# Designing a minibinder for a Sphingomonas GAF domain-containing protein

Target, a GAF domain-containing protein from Sphingomonas: MSPSVETVRQRAVDRSGVLGGRGSGDLQRIVERAAKIFQTPLAAISIIDHQRQWFAAGVGLGGSETPRSVSFCAHAIHRPGEPLVVEDARQDPRFSNNPLVTSDPGVRFYAGVPLVDRMGYALGALCVVDMTPRERPENLIELTMLGHEAEGALRR

Starting binder, a 64-residue design with two helices: MEEEEEEEQLFRYLIRKAKFLAKEIIKKFKKKGGDKNDEKIKKIAEILYILILIYLFKQFLKES

Structure prediction before any mutation:
Amino acid sequence: MSPSVETVRQRAVDRSGVLGGRGSGDLQRIVERAAKIFQTPLAAISIIDHQRQWFAAGVGLGGSETPRSVSFCAHAIHRPGEPLVVEDARQDPRFSNNPLVTSDPGVRFYAGVPLVDRMGYALGALCVVDMTPRERPENLIELTMLGHEAEGALRR
Amino acid sequence: MEEEEEEEQLFRYLIRKAKFLAKEIIKKFKKKGGDKNDEKIKKIAEILYILILIYLFKQFLKES
């Protein structure tokens, strides 16, 4: 019986060392830069670990993890190689009933780039988040480059 | 057989990333010019996509 896509993805998370703190100082610096460049109140490097979203680094976050079920990044990991952009979460069927949208903090805008291992399996995402809707940013290449930097930190 | 799925995942990732990067770069050209020469823009996009894909694949070879 062949392992599922999620099983193989989770193995990549397990061998990455990120849950043990690999790259943590560099990850925080990268997240802070993302928040500054995009001028968002929230930014994170999230890891999708089993049924949780665990934050390896963050700006403006209230805790260290959430259930996977409320994670925008859990959707981003399905298409490694391109960002997930949500201009207004209230208008997106994937997120319009999400507790983070309907209640506090009232997420509206999300842009996230999957972070991958050497084989292209997504570990999580680097994301910026706002409670005000925004048009798709013109500088998504910058977010992608920060994601590449984060991937490098995870390999060290 | 299991190795074929890993190679497929890597290929899919590289192709998707190259397409995204090419599209983002082309958007900046179109904003500057506004020219109606769509056929020329399509050719440039295809060339750019191929060049980015070759670059990304070479990066993968360096890491292996």

The binder's first helix lies across the target's loops at Arg79 to Pro83 and Met119 to Tyr121, and reaches target Arg136, Glu138 and Ile141. Its second helix makes a salt bridge to target Arg155. Throughout, residues numbered 64 or lower are the binder's, and higher numbers are the target's. All structures and binding outcomes here are computed predictions, not measurements.

## The first helix and its neighbours

Problem 1: With leucine 10 to methionine and lysine 28 to arginine, is the variant predicted to be the better binder?

Solution: Yes, it is predicted better, and both substitutions carry forward. Leu10 rests against target Met119; Met10 keeps that contact, adds a backbone hydrogen bond to it and reaches target Arg118. Lys28 only grazes target Glu138, whereas Arg28 hydrogen bonds to its backbone and forms a salt bridge with target Glu142. Arginine's broad charged tip may suit this acidic patch, but either substitution could supply the gain.

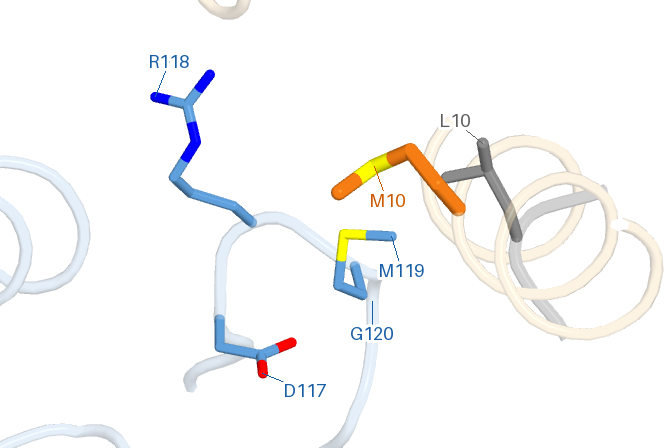
Leucine 10 to methionine beside target Arg118 and Met119, with the old side chain gray, the new one orange and target residues blue. Here and below, any dashes link polar atoms that lie close in one sampled model; only those that persist from model to model count as bonds in the text.

Problem 2: Is there any binding benefit from lysine 17 to threonine with glutamate 24 to valine?

Solution: None. The pair is a large predicted liability against the best design so far. Lys17 lies against target Gly81 and Thr144, while Glu24 pairs with target Arg136 and touches Ile141. The variant cannot be placed reliably, so its contacts are unknown. Valine cannot form a salt bridge, however, and both new side chains are shorter and less suited to a helix.

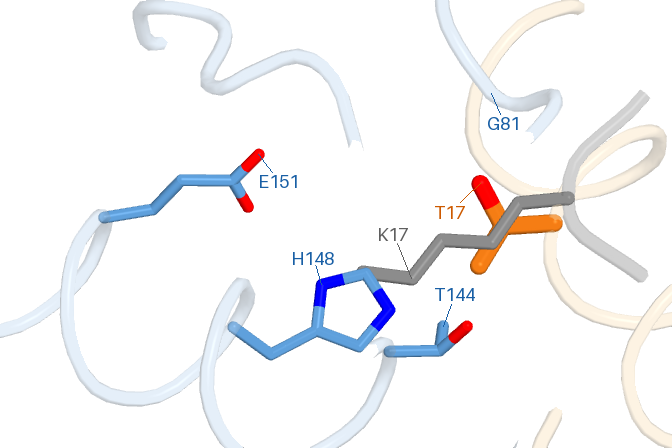
Lysine 17 to threonine, with target Gly81, Thr144, His148 and Glu151.

Problem 3: Do phenylalanine 20 to methionine and leucine 21 to isoleucine leave binding increased, decreased or unchanged?

Solution: Predicted binding is greatly decreased. Midway along the first helix, Phe20 sits on target Pro83 and Leu140, and Leu21 on target Ile141 and Thr144. No dependable arrangement emerges for the variant. Both replacements are hydrophobic, which suggests that shape matters at one or both positions.

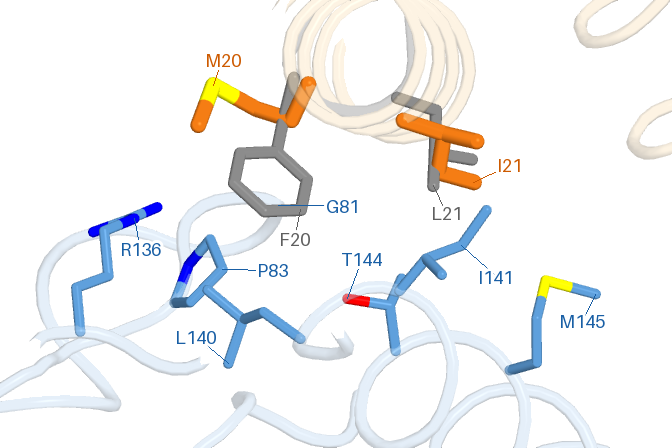
Phenylalanine 20 to methionine and leucine 21 to isoleucine, near target Pro83, Leu140, Ile141 and Thr144.

## Both helices and the binder's tail

Problem 4: What would you expect from glutamine 9 to arginine with leucine 56 to phenylalanine?

Solution: Expect stronger binding, probably; both substitutions join the best design so far. Gln9 hydrogen bonds to the backbone of target Gly120, while Arg9 bonds to Tyr121 instead and still lies against both. On the second helix, Leu56 has no lasting contact, but Phe56 meets target His148, plausibly a favorable pairing of rings. Elsewhere, binder Tyr13, Lys17 and Ile25 gain contacts and Met10 loses its backbone bond. The round does not separate the two substitutions.

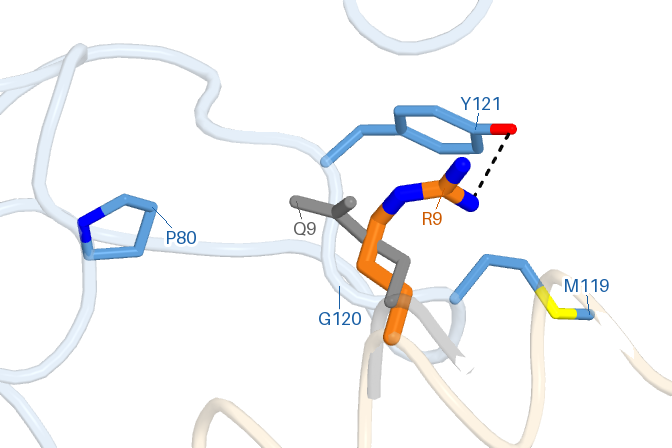
Glutamine 9 to arginine, with target Met119, Gly120 and Tyr121.

Problem 5: Does tyrosine 55 to lysine with glutamate 63 to serine improve, preserve or sacrifice binding strength?

Solution: Predicted strength is sacrificed. Ser63 keeps the backbone hydrogen bond to target Arg118 and adds another bond to it, but gives up Glu63's salt bridge with target Arg155. Tyr55 only brushes target His148, and Lys55 finds no regular partner. The missing charge pair is a plausible cause, though position 55 may contribute.

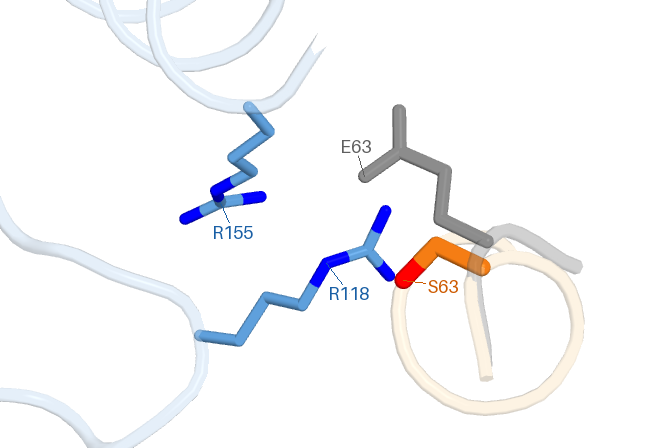
Glutamate 63 to serine, with target Arg118 and Arg155.

Problem 6: Is a variant with phenylalanine 20 to tyrosine and serine 64 to threonine predicted to bind better?

Solution: No, it is predicted worse. Tyr20 keeps target Pro83 but loses Leu140, perhaps because its hydroxyl fits poorly on a nonpolar patch. At the binder's tail, Ser64's hydrogen bond to target Arg118 fades to a glancing touch with threonine.

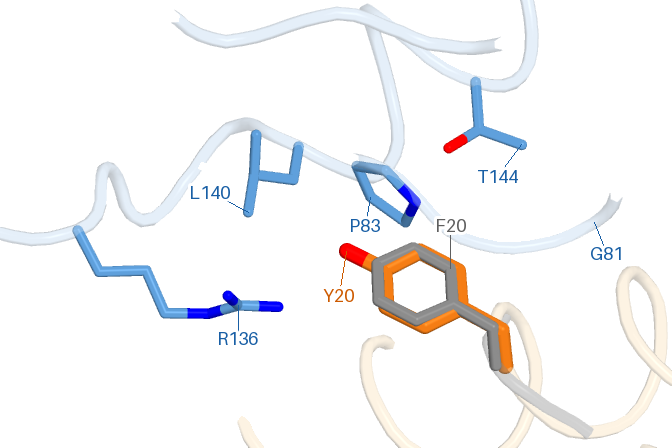
Phenylalanine 20 to tyrosine, near target Pro83 and Leu140.

Problem 7: Does binding benefit from arginine 28 to leucine with phenylalanine 60 to aspartate?

Solution: No, the predicted cost is large. Leu28 cannot make arginine's polar bonds to target Glu138 and Glu142, and merely skims the surface. Phe60 leans on target Arg118, while Asp60 makes no lasting contact despite its complementary charge. Binder Tyr13, Lys17 and Ile25 also lose contacts, suggesting a wider loosening.

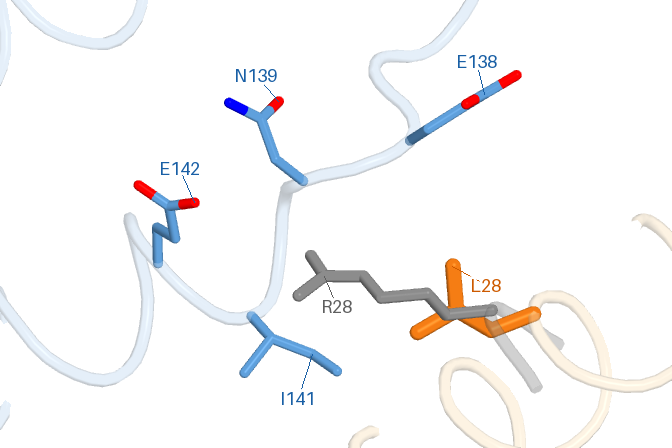
Arginine 28 to leucine, with target Glu138, Ile141 and Glu142.

## The target's helix and the Arg118 loop

Problem 8: Classify binding after lysine 17 to leucine and leucine 21 to threonine as increased, decreased or unchanged.

Solution: It is sharply decreased in the prediction. In the best design so far, Lys17 touches target Thr144, hydrogen bonds to His148 and forms a salt bridge with Glu151. Leu17, lacking the charged amine, only rests on His148. The smaller, polar Thr21 scarcely reaches target Ile141 and loses Thr144, so both substitutions probably weaken the hold on this helix.

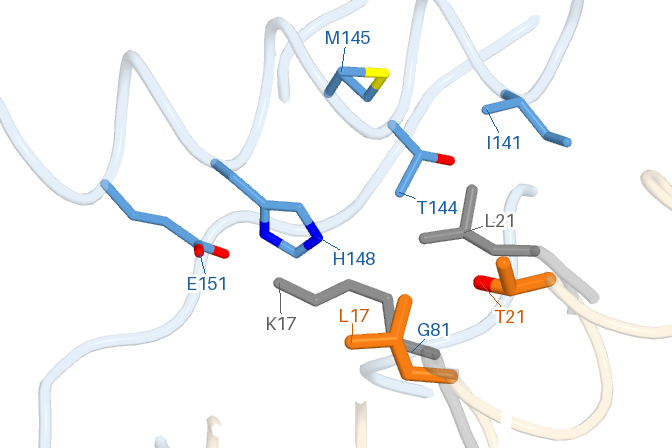
Lysine 17 to leucine and leucine 21 to threonine, with target Ile141, Thr144, His148 and Glu151.

Problem 9: What should follow from phenylalanine 60 to valine with glutamate 63 to histidine?

Solution: Expect weaker binding, most likely. Val60 loses the ring's contact with target Arg118, presumably for lack of reach. His63 retains the backbone bond to Arg118 but not the salt bridge to target Arg155, echoing round 5.

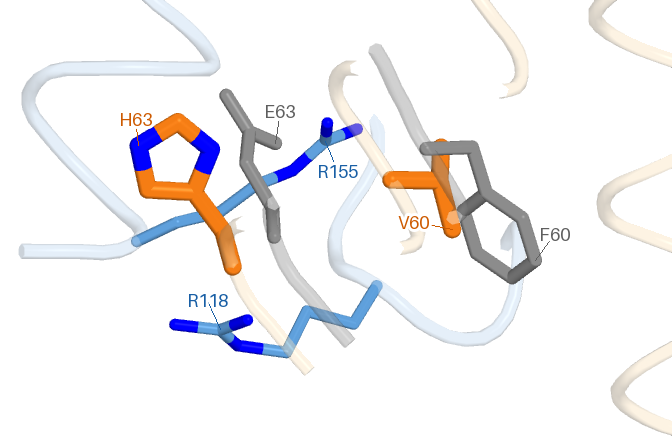
Phenylalanine 60 to valine and glutamate 63 to histidine, with target Arg118 and Arg155.

Problem 10: Is binding strength gained, kept or sacrificed with isoleucine 52 to histidine and glutamine 59 to glutamate?

Solution: Much of the predicted strength is sacrificed. Neither second-helix position holds a consistent target contact before or after, so direct contacts do not explain this. Indirect effects are possible: binder Lys17 loses its bond to target His148 and Ile25 leaves target Ile141, although Arg16 and Glu24 gain contacts.

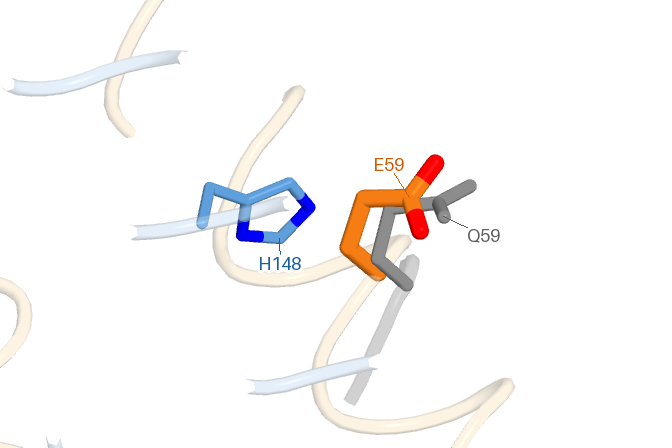
Glutamine 59 to glutamate, beside target His148.

Problem 11: Do phenylalanine 20 to aspartate and phenylalanine 60 to lysine make a better predicted binder?

Solution: No, it is predicted far worse, with no trustworthy bound arrangement. The rings that meet target Pro83, Leu140 and Arg118 are gone. In the earlier arrangement, Asp20 would bring charge to a nonpolar patch and Lys60 would approach the positive Arg118, both probably unfavorable.

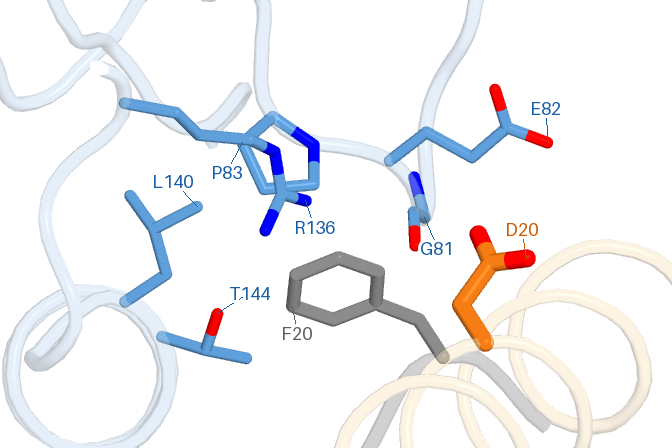
Phenylalanine 20 to aspartate, laid onto the earlier design's pose near target Pro83 and Leu140.

Problem 12: Is any binding benefit gained from glutamate 6 to asparagine with phenylalanine 60 to tryptophan?

Solution: Yes, there is a predicted benefit, and both substitutions carry forward. Where Phe60 simply rests on target Arg118, Trp60 hydrogen bonds to its backbone; tryptophan offers a ring NH that phenylalanine lacks. Early in the first helix, Asn6 keeps Glu6's contact with target Met119 but drops Tyr121. Binder Lys17 also loses its bond to target His148. The new hydrogen bond may explain the gain, but neither substitution appears alone.

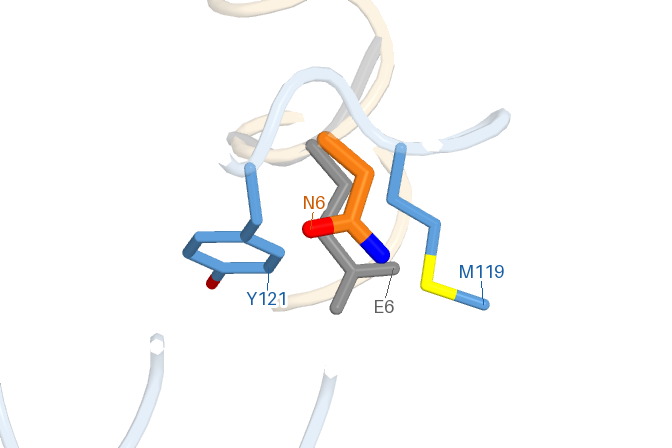
Glutamate 6 to asparagine, with target Met119 and Tyr121.

Problem 13: Is binding increased, decreased or unchanged by isoleucine 47 to lysine with serine 64 to glutamine?

Solution: Predicted binding is roughly unchanged, and the substitutions are not kept. Position 47, on the second helix, does not engage the target with either residue. Ser64 by now only grazes target Arg118, as does Gln64. Binder Met10 loses its contact with target Met119 at no evident cost.

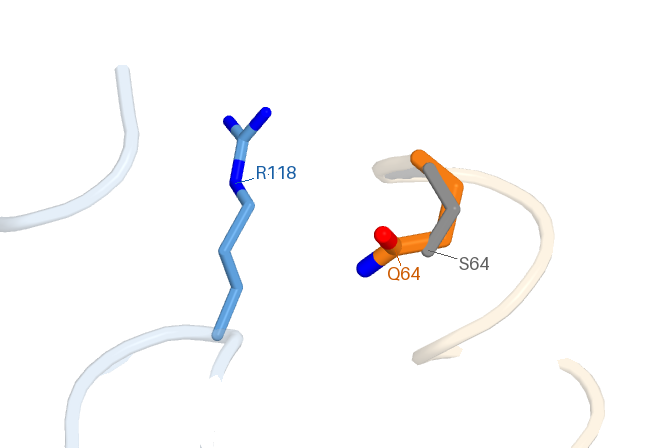
Serine 64 to glutamine, beside target Arg118.

## Around target Pro83, Leu140 and Ile141

Problem 14: What would you expect if leucine 21 to glycine and serine 64 to glutamate were applied?

Solution: Expect much weaker binding. Without a side chain, Gly21 hardly meets target Ile141 and loses Thr144, and glycine may also destabilize the helix. Glu64 loses the tail's faint contact with target Arg118. Binder Tyr55 gains contacts with target Met145 and His148, apparently without compensating.

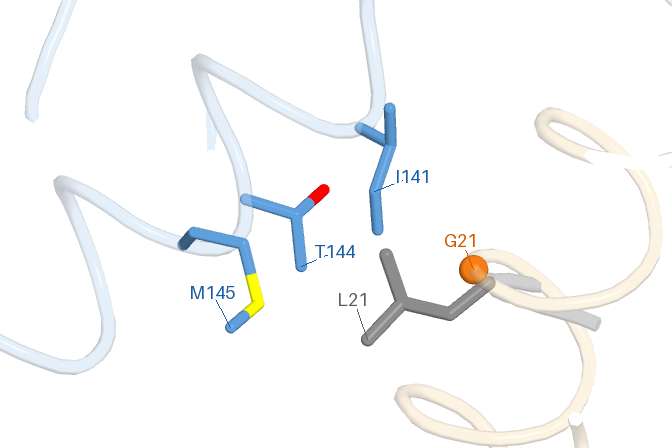
Leucine 21 to glycine, with target Ile141, Thr144 and Met145.

Problem 15: Does phenylalanine 20 to isoleucine with glutamine 59 to arginine add, preserve or sacrifice binding strength?

Solution: Modelled strength is heavily sacrificed. Ile20 touches target Glu82 and Pro83 but no longer Leu140, and binder Glu24 slips off target Ile141. Gln59 by now rests on target His148; Arg59 keeps that contact and adds a hydrogen bond. Suspicion therefore falls on isoleucine, which may be too short to span the patch.

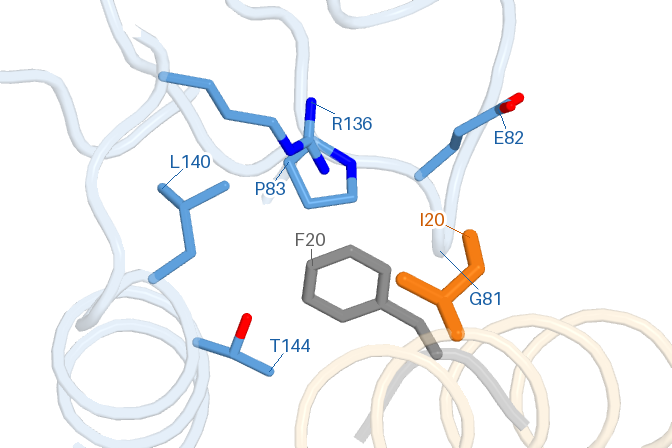
Phenylalanine 20 to isoleucine, near target Glu82, Pro83 and Leu140.

Problem 16: With arginine 16 to methionine and phenylalanine 20 to methionine, is the variant predicted to be the better binder?

Solution: No, it is predicted far worse, and its placement is uncertain. Despite the nearby positive charge of target Arg79, binder Arg16 hydrogen bonds to the backbone of target Pro80 and lies along Gly81 and Glu82. A methionine side chain can neither donate that bond nor reproduce Phe20's flat ring, and either loss could matter.

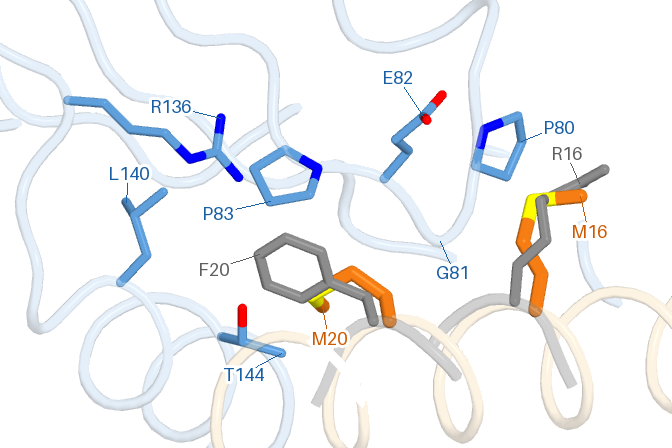
Arginine 16 to methionine and phenylalanine 20 to methionine, with target Pro80, Glu82, Pro83 and Leu140.

## The whole interface

The best design overall comes from round 12 and is predicted to bind far better than the start. It carries Asn6, Arg9, Met10, Arg28, Phe56 and Trp60.

Final sequence: MEEEENEERMFRYLIRKAKFLAKEIIKRFKKKGGDKNDEKIKKIAEILYILILIYFFKQWLKES

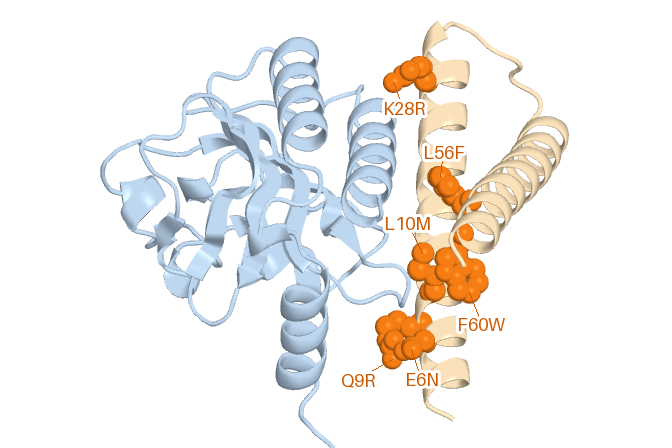
The final complex, with the target pale blue, the binder pale orange and side chains that differ from the start as orange spheres.

Because substitutions come in pairs, preferences at single positions remain inferences. At the centre, the predictions favor hydrophobic side chains of particular shapes: Phe20 across target Pro83 and Leu140, and Leu21 on target Ile141 and Thr144. Around them, they favor complementary charges, with binder Lys17, Glu24, Arg28 and Glu63 facing target Glu151, Arg136, Glu142 and Arg155, respectively.

Along the target's loops, the favored design uses Arg9 and Arg16 as hydrogen bond donors and Met10 and Tyr13 for packing. Its second helix offers aromatic rings, Phe56 to target Met145 and His148, and Trp60 to target Arg118.

The predictions argue against replacing Phe20, even conservatively, shrinking or reshaping Leu21, removing those salt bridges, or putting small or charged residues at position 60. They also counsel care at positions 52 and 59, where a paired change is costly despite little direct contact.